# A nanobody against the ribonuclease P protein component

A phenylalanine projects from a helix of the target, the ribonuclease P protein component from the Parcubacteria group. With nearby isoleucines it forms a hydrophobic patch, bordered by lysines and arginines, and this is where our nanobody sits. Every structure here, and every gain, loss or tie, is a computational estimate rather than a measurement.

Target sequence: MLAKKYRLAKEKDFKKIIASGRSFFSPSFRLRYLATNLDFSRLAVIVSAKISKKATVRNRLKRQMREIIRLNLKQIKPGYDILVYFKNQALGKDYHELEQEFISALKKLRLV

Starting nanobody: QVQLQESGGGLVQAGDSLRLSCTTSGSGFFLAAMGWFRQAPGEEREFGASILFDGDTDYADSVKGRFTISRDNAKNTVYLQMNSLKAEDTAVYYCAAISILDLIDRSDYKYWGQGTQVTVSS

A model of the two together, with the target as the first chain:
């Protein structure tokens, strides 16, 4: 769904964001982000088993968030690696609530 | 390959404390989360506690307030401090881990230790 160049996918890149990134906390998810030398941004979405034991529920949340990212990608400031980690409160949220919360978080971080 | 080794189990009295350790070894890996699970005789393995790469923790309701998970990245070690132990805490305690790439794709713990016995007498 999201084009490969915009996916944060390599272990070395995850090591960098985890070691040196910054975190932003919101009700439905945590963002971890790190500035890069790239002229575009890359994103990854994580849903842990503690949110739901059902893989179908976790995969639905992943697909929803990836679609939110895809539709808003051109608004996202280039040059960042961004890790989106879902929290339990996301289970009670619909697509539009998650989108609004995501965009609001990015605005607060000045990433949009 | 990630290898996990637990230590610190033993026999204690109800009300006592015990600290479990889990040391990781291996090369070419990065762990997104580590956790402690436990299995009482005749029961399925159940979640106890977890700690994420940035220090975020989670606990099963049965241990919340009594157990504390922590880590020491310099030693590649995760700890489970178990306070106010009860007879119902008797189980084999397993350390588990998942890489960031596996967490993105599946969300199930992939790497497991062999377990350490904790026995709490009344």
């Amino acid at each position: 769904m999201l084009a490969k160049k915009y996916r944060l996918a390599k272990e070395k890149d995850f090591k960098k964001i985890i070691a040196s990134g910054r975190s932003f906390f919101s009700p439905s998810f945590r963002l971890r982000y790190l500035a890069t030398n790239l002229d575009f941004s890359r994103l990854a979405v994580i849903v842990s088993a503690k949110i739901s034991k059902k893989a179908t529920v976790r995969n639905r949340l992943k697909r929803q968030m990836r679609e939110i990212i895809r539709l808003n990608l051109k608004q996202i400031k280039p040059g960042y690696d961004i890790l989106v980690y879902f929290k339990n409160q996301a289970l009670g949220k619909d697509y539009h609530e998650l989108e609004q919360e995501f965009i609001s978080a990015l605005k607060k971080l000045r990433l949009v | 390959q990630v290898q996990l080794q637990e230590s610190g189990g033993g026999l204690v009295q109800a009300g006592d404390s015990l600290r479990l350790s889990c040391t990781t070894s291996g090369s070419g890996f990065f762990l997104a989360a580590m956790g402690w699970f436990r299995q009482a005789p005749g029961e399925e393995r159940e979640f106890g506690a977890s700690i994420l790469f940035d220090g975020d923790t989670d606990y099963a309701d049965s241990v919340k307030g009594r157990f504390t998970i922590s880590r020491d990245n310099a030693k590649n070690t995760v700890y489970l401090q178990m306070n106010s132990l009860k007879a119902e805490d008797t189980a084999v305690y397993y350390c588990a881990a998942i890489s960031i790439l596996d967490l993105i794709d599946r969300s199930d713990y992939k790497y497991w230790g062999q377990g350490t016995q904790v026995t709490v007498s009344s």

Numbering is sequential along each chain, with no antibody scheme. At the start, the binder's CDR3 lays I100, L101, L103 and I104 across target F14 and I46. In CDR1, F30 rests against target K15 and I18, while CDR2 brings L52 to target Y85 and pairs D54 and D56 with target R30.

## CDR1 and the edges of the interface

What A33E does, basically, is boost predicted binding. The binder's alanine in CDR1 has no steady partner, whereas glutamate reaches far enough to hydrogen-bond with target S48 and form a salt bridge with target K50. An acid facing this basic edge plausibly accounts for the gain, and the variant becomes the working design.

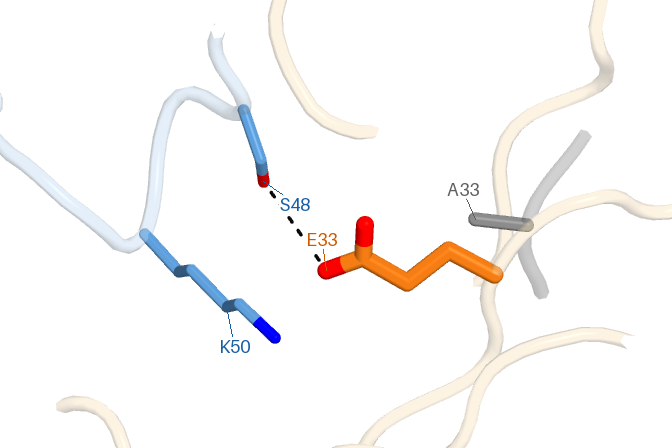
A33E beside target S48 and K50, with the old side chain in gray, the new one in orange and target residues in blue. The close-ups each come from a single predicted structure, whose polar contacts are dashed; the discussion ignores those that don't recur across predictions.

According to the prediction, Y109K makes the binder no better or worse at holding the target. This CDR3 tyrosine only grazes target A49, and lysine finds no lasting partner, so there seems little to lose. Contacts around target E11 reshuffle, and the working design keeps Y109.

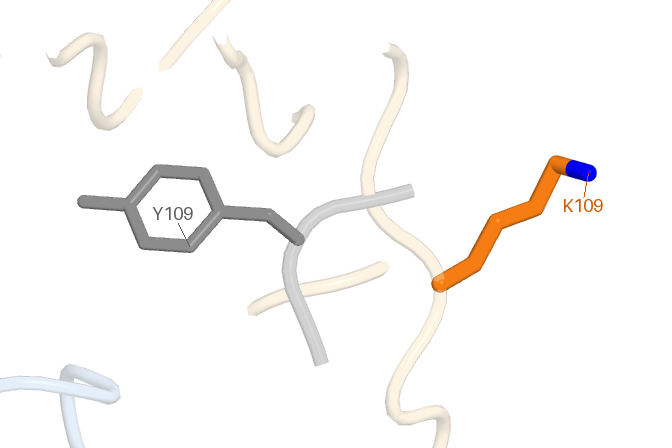
Y109K, with the old binder laid onto the new pose and no target residue near enough to draw.

So, the F29M variant versus the working design: they are predicted to bind about the same. The CDR1 phenylalanine leans on target E11 and methionine lets that contact go, which suggests it is worth little. F29 stays.

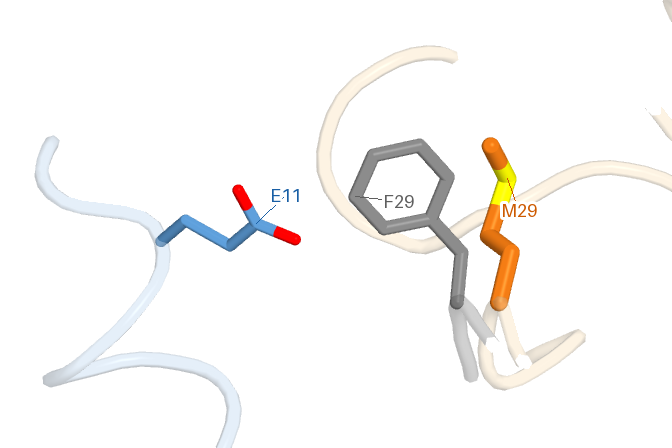
F29M beside target E11.

## Around the hydrophobic patch

Here is the call for F53G: predicted binding is flat. The CDR2 ring lies against target I18, R32 and Y85, while glycine merely brushes I18. New contacts from binder F30 to target E11 and from binder D54 to target R32 may compensate. The edit is not kept.

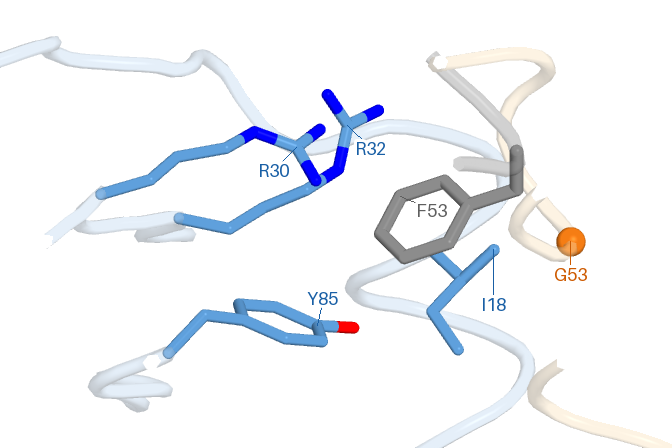
F53G among target I18, R30, R32 and Y85.

What L52F/L101Y does is leave predicted binding about where it was. At binder position 52, phenylalanine touches target R30 and Y85, just as leucine does in this comparison. At 101, tyrosine rests on target F14 where leucine met E11. The edits could be individually neutral or could cancel, and neither is carried forward.

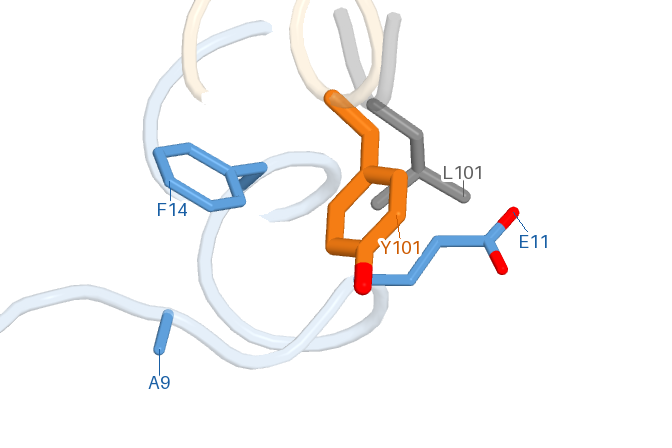
The L101Y edit of the pair, with target A9, E11 and F14.

According to the prediction, L103M makes the binder better at holding the target. Methionine keeps leucine's contacts with target I46 and S48, and its backbone now hydrogen-bonds to target K62. Backbone bonds also appear from binder I104 to target R66 and from binder F30 to target E11, and binder F53 reaches target L83. Perhaps the flexible, unbranched side chain lets CDR3 settle more closely. M103 joins E33 in the working design.

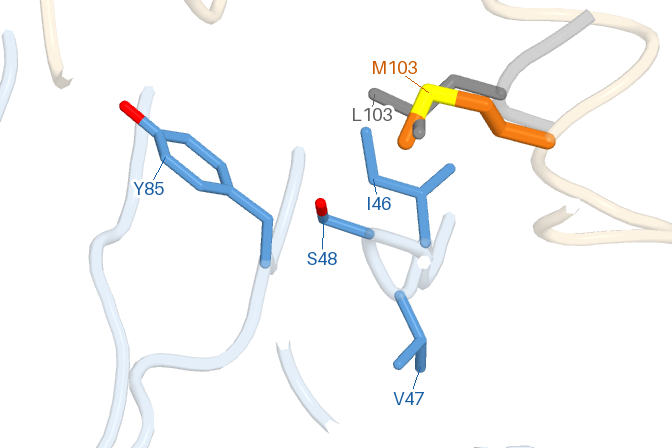
L103M against target I46, V47, S48 and Y85.

So, the L101N variant versus the working design: the variant is predicted to bind far more weakly. Leucine touches both target E11 and F14, while asparagine hydrogen-bonds to E11 and leaves F14. Losing contact with that ring may be the cost in this model, though it hardly explains so large a drop. The variant is set aside.

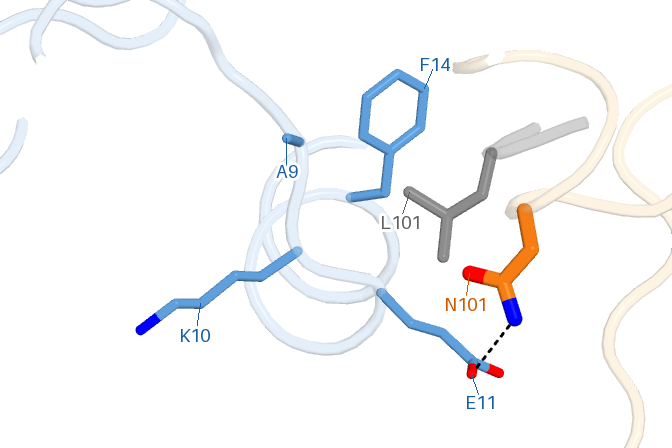
L101N near target A9, K10, E11 and F14.

## The CDR2 acids and the basic rim

Here is the call for D54E: predicted binding is sharply down. The binder's aspartate pairs with target R30 and hydrogen-bonds to target Y85. Glutamate, one methylene longer, bridges to target R30 and R32 and touches I18, but gives up Y85, and binder F53 comes off target L83. Placement of the charge seems to matter more than an added salt bridge, so D54 stays.

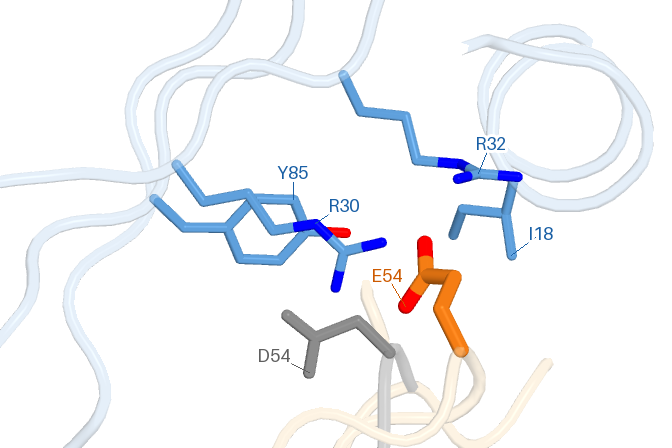
D54E among target I18, R30, R32 and Y85.

What D58I does, basically, is leave computed binding unchanged. The binder's aspartate lies against target K50 without forming a salt bridge, and isoleucine scarcely reaches that lysine. This acid looks peripheral, and the working design is unaltered.

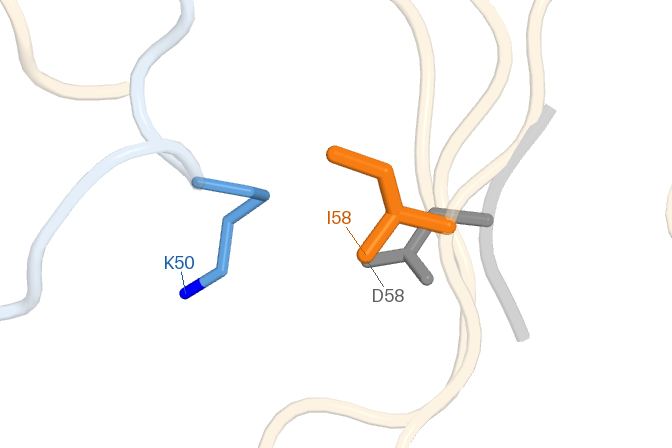
D58I beside target K50.

According to the prediction, D56W makes the binder worse at holding the target. By now the aspartate forms salt bridges with target K50 and K87. Tryptophan trades them for packing against target R30, Y85 and K87, and the backbone bonds to target E11 and R66 disappear. Extra surface apparently cannot replace charge pairing on this rim, so D56 is retained.

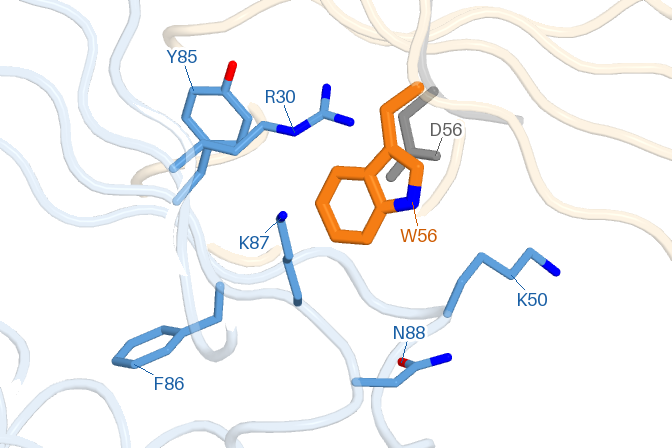
D56W with target R30, K50, Y85 and K87 among the surrounding residues.

## Facing the target's F14, I46 and Y85

So, L101I versus the working design: they are expected to bind about equally. Isoleucine drops the contact with target E11 but stays on F14, which may be enough, even though a salt bridge between binder D108 and target R58 is lost. The edit is not adopted.

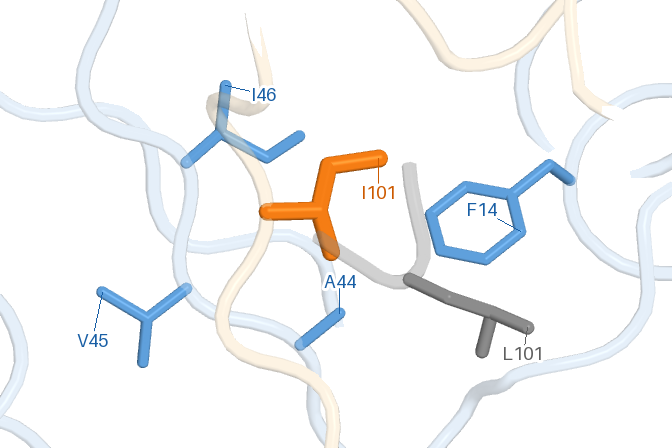
L101I, with the old binder laid onto the new pose, near target F14, A44, V45 and I46.

Here is the call for L52F/L101N: predicted binding is up. Where binder L52 touches only target Y85, phenylalanine spans I46, S48 and Y85, and binder E33 gains a hydrogen bond to the backbone of target A49. The asparagine at 101 this time stays against target F14. Since L101N alone fares badly in the same background, F52 appears to rescue it. But L52F is never tested alone and brings no gain alongside L101Y, so I would credit the combination. Both edits enter the working design.

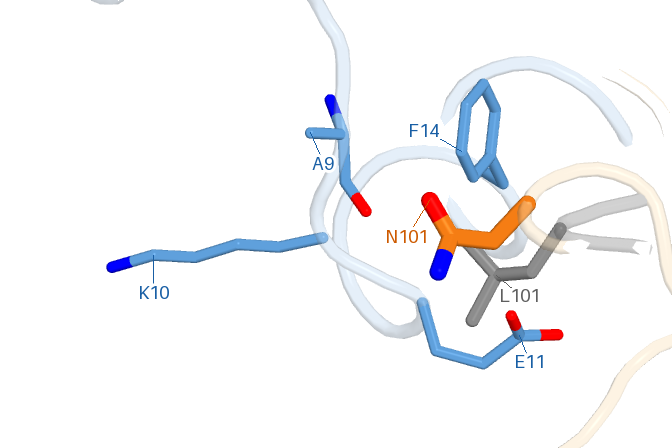
The L101N edit of the pair, with target A9, K10, E11 and F14.

## The basic helix and the stretch around target S48

What S99Q/R106Q does is cut predicted binding severely. Neither serine nor glutamine at binder position 99 has a steady partner. At 106, the backbone hydrogen bond moves from target K62 to N59. The whole pose shifts, breaking the bond from binder F30 to target E11 and a salt bridge from binder D54 to target K87. Neither edit can be singled out, and both are dropped.

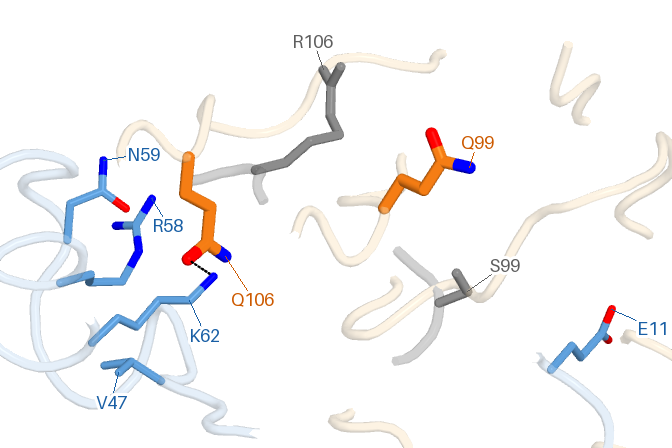
S99Q/R106Q with target E11, V47, R58, N59 and K62.

According to the prediction, F52Y makes the binder far worse at holding the target. Tyrosine keeps target Y85 but loses I46 and S48, the nanobody moves, and binder E33 loses its bond to target A49. The added hydroxyl probably lacks room or a polar partner in this spot. F52 stays.

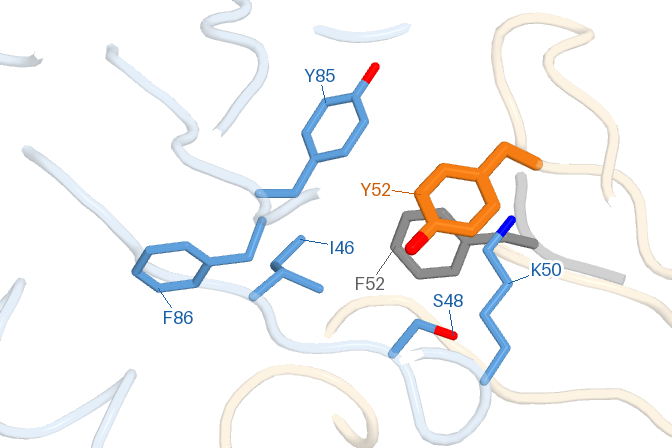
F52Y among target I46, S48, K50, Y85 and F86.

So, the F52T variant versus the working design: the variant is predicted to bind much more weakly. It cannot be placed reliably on the target, so there are no new contacts to read. Threonine is presumably too short to span target I46, S48 and Y85 as the ring does, and the edit is discarded.

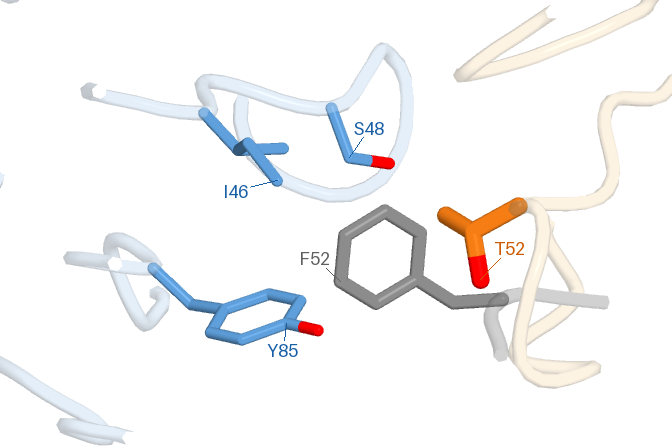
F52T with target I46, S48 and Y85.

Here is the call for E33K: predicted binding is steeply down. The binder's glutamate hydrogen-bonds to target S48 and the backbone of A49, whereas lysine yields no trustworthy placement. A likely reason is that lysine cannot accept those bonds and brings positive charge near target K50. E33 remains.

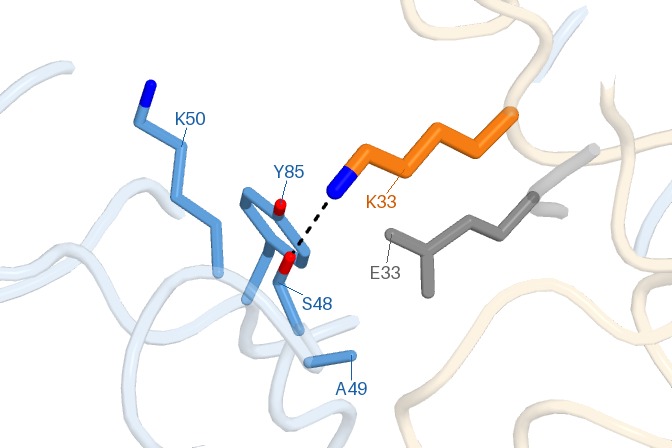
E33K with target S48, A49, K50 and Y85.

What M103K/R106D does, basically, is greatly reduce predicted binding. Binder M103 lies on target I46 and V47, and both edited positions make backbone bonds to target K62. In the variant the pose shifts and those bonds go, leaving binder K103 skimming target R7 and binder D106 hardly reaching target N59 and K62. Putting a charge on the hydrophobic patch is my first suspect, but the edits are not separated. Neither is kept.

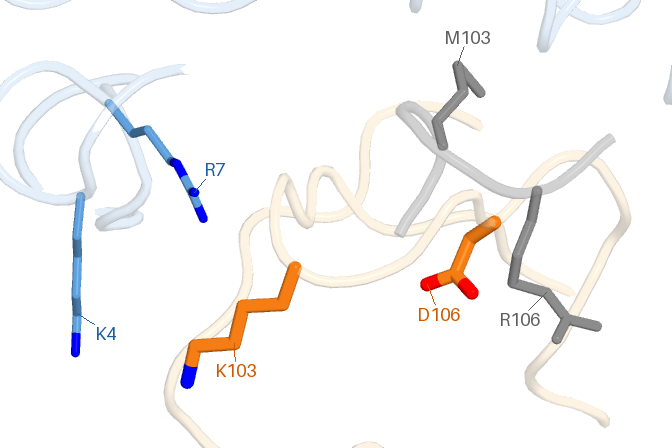
M103K/R106D, with the old binder laid onto the new pose, near target K4 and R7.

## The whole interface

The best design overall is A33E/L52F/L101N/L103M. It is predicted to bind far better than the start, with moderate confidence in the modelled interface.

Final nanobody: QVQLQESGGGLVQAGDSLRLSCTTSGSGFFLAEMGWFRQAPGEEREFGASIFFDGDTDYADSVKGRFTISRDNAKNTVYLQMNSLKAEDTAVYYCAAISINDMIDRSDYKYWGQGTQVTVSS

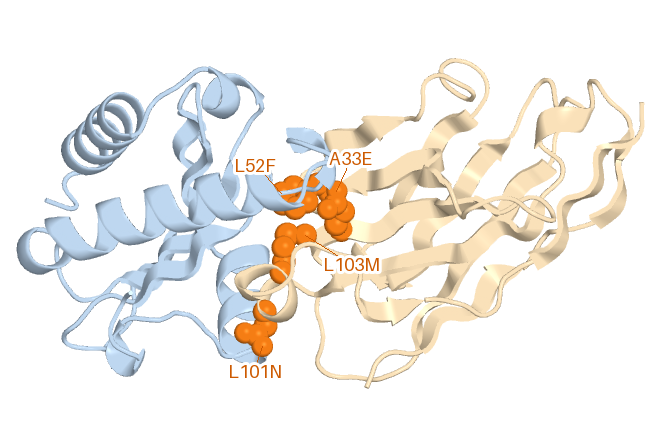
The final complex, with the target in pale blue, the binder in pale orange and the side chains changed by A33E/L52F/L101N/L103M as orange spheres.

The predictions favor a binder with a hydrophobic centre and carefully placed acids around it. In the centre, binder I100 and I104 cover target F14, methionine does better than leucine at 103 over target I46, and the CDR3 backbone bonds to target K62 and R66. Position 52 does best as phenylalanine paired with N101. Position 101 depends on its neighbours, but every tolerated replacement touches target F14. On the rim, the favored binder residues are glutamate at 33, facing target S48 and A49, and aspartates at 54 and 56, facing target Y85, K87 and K50.

Binder positions 29, 53, 58 and 109 each tolerate the one replacement tried. The predictions argue against tyrosine or threonine at 52, N101 without F52, a positive charge at 33, a longer acid at 54, a bulky aromatic at 56, and paired CDR3 edits that pull the loop's backbone away from target K62.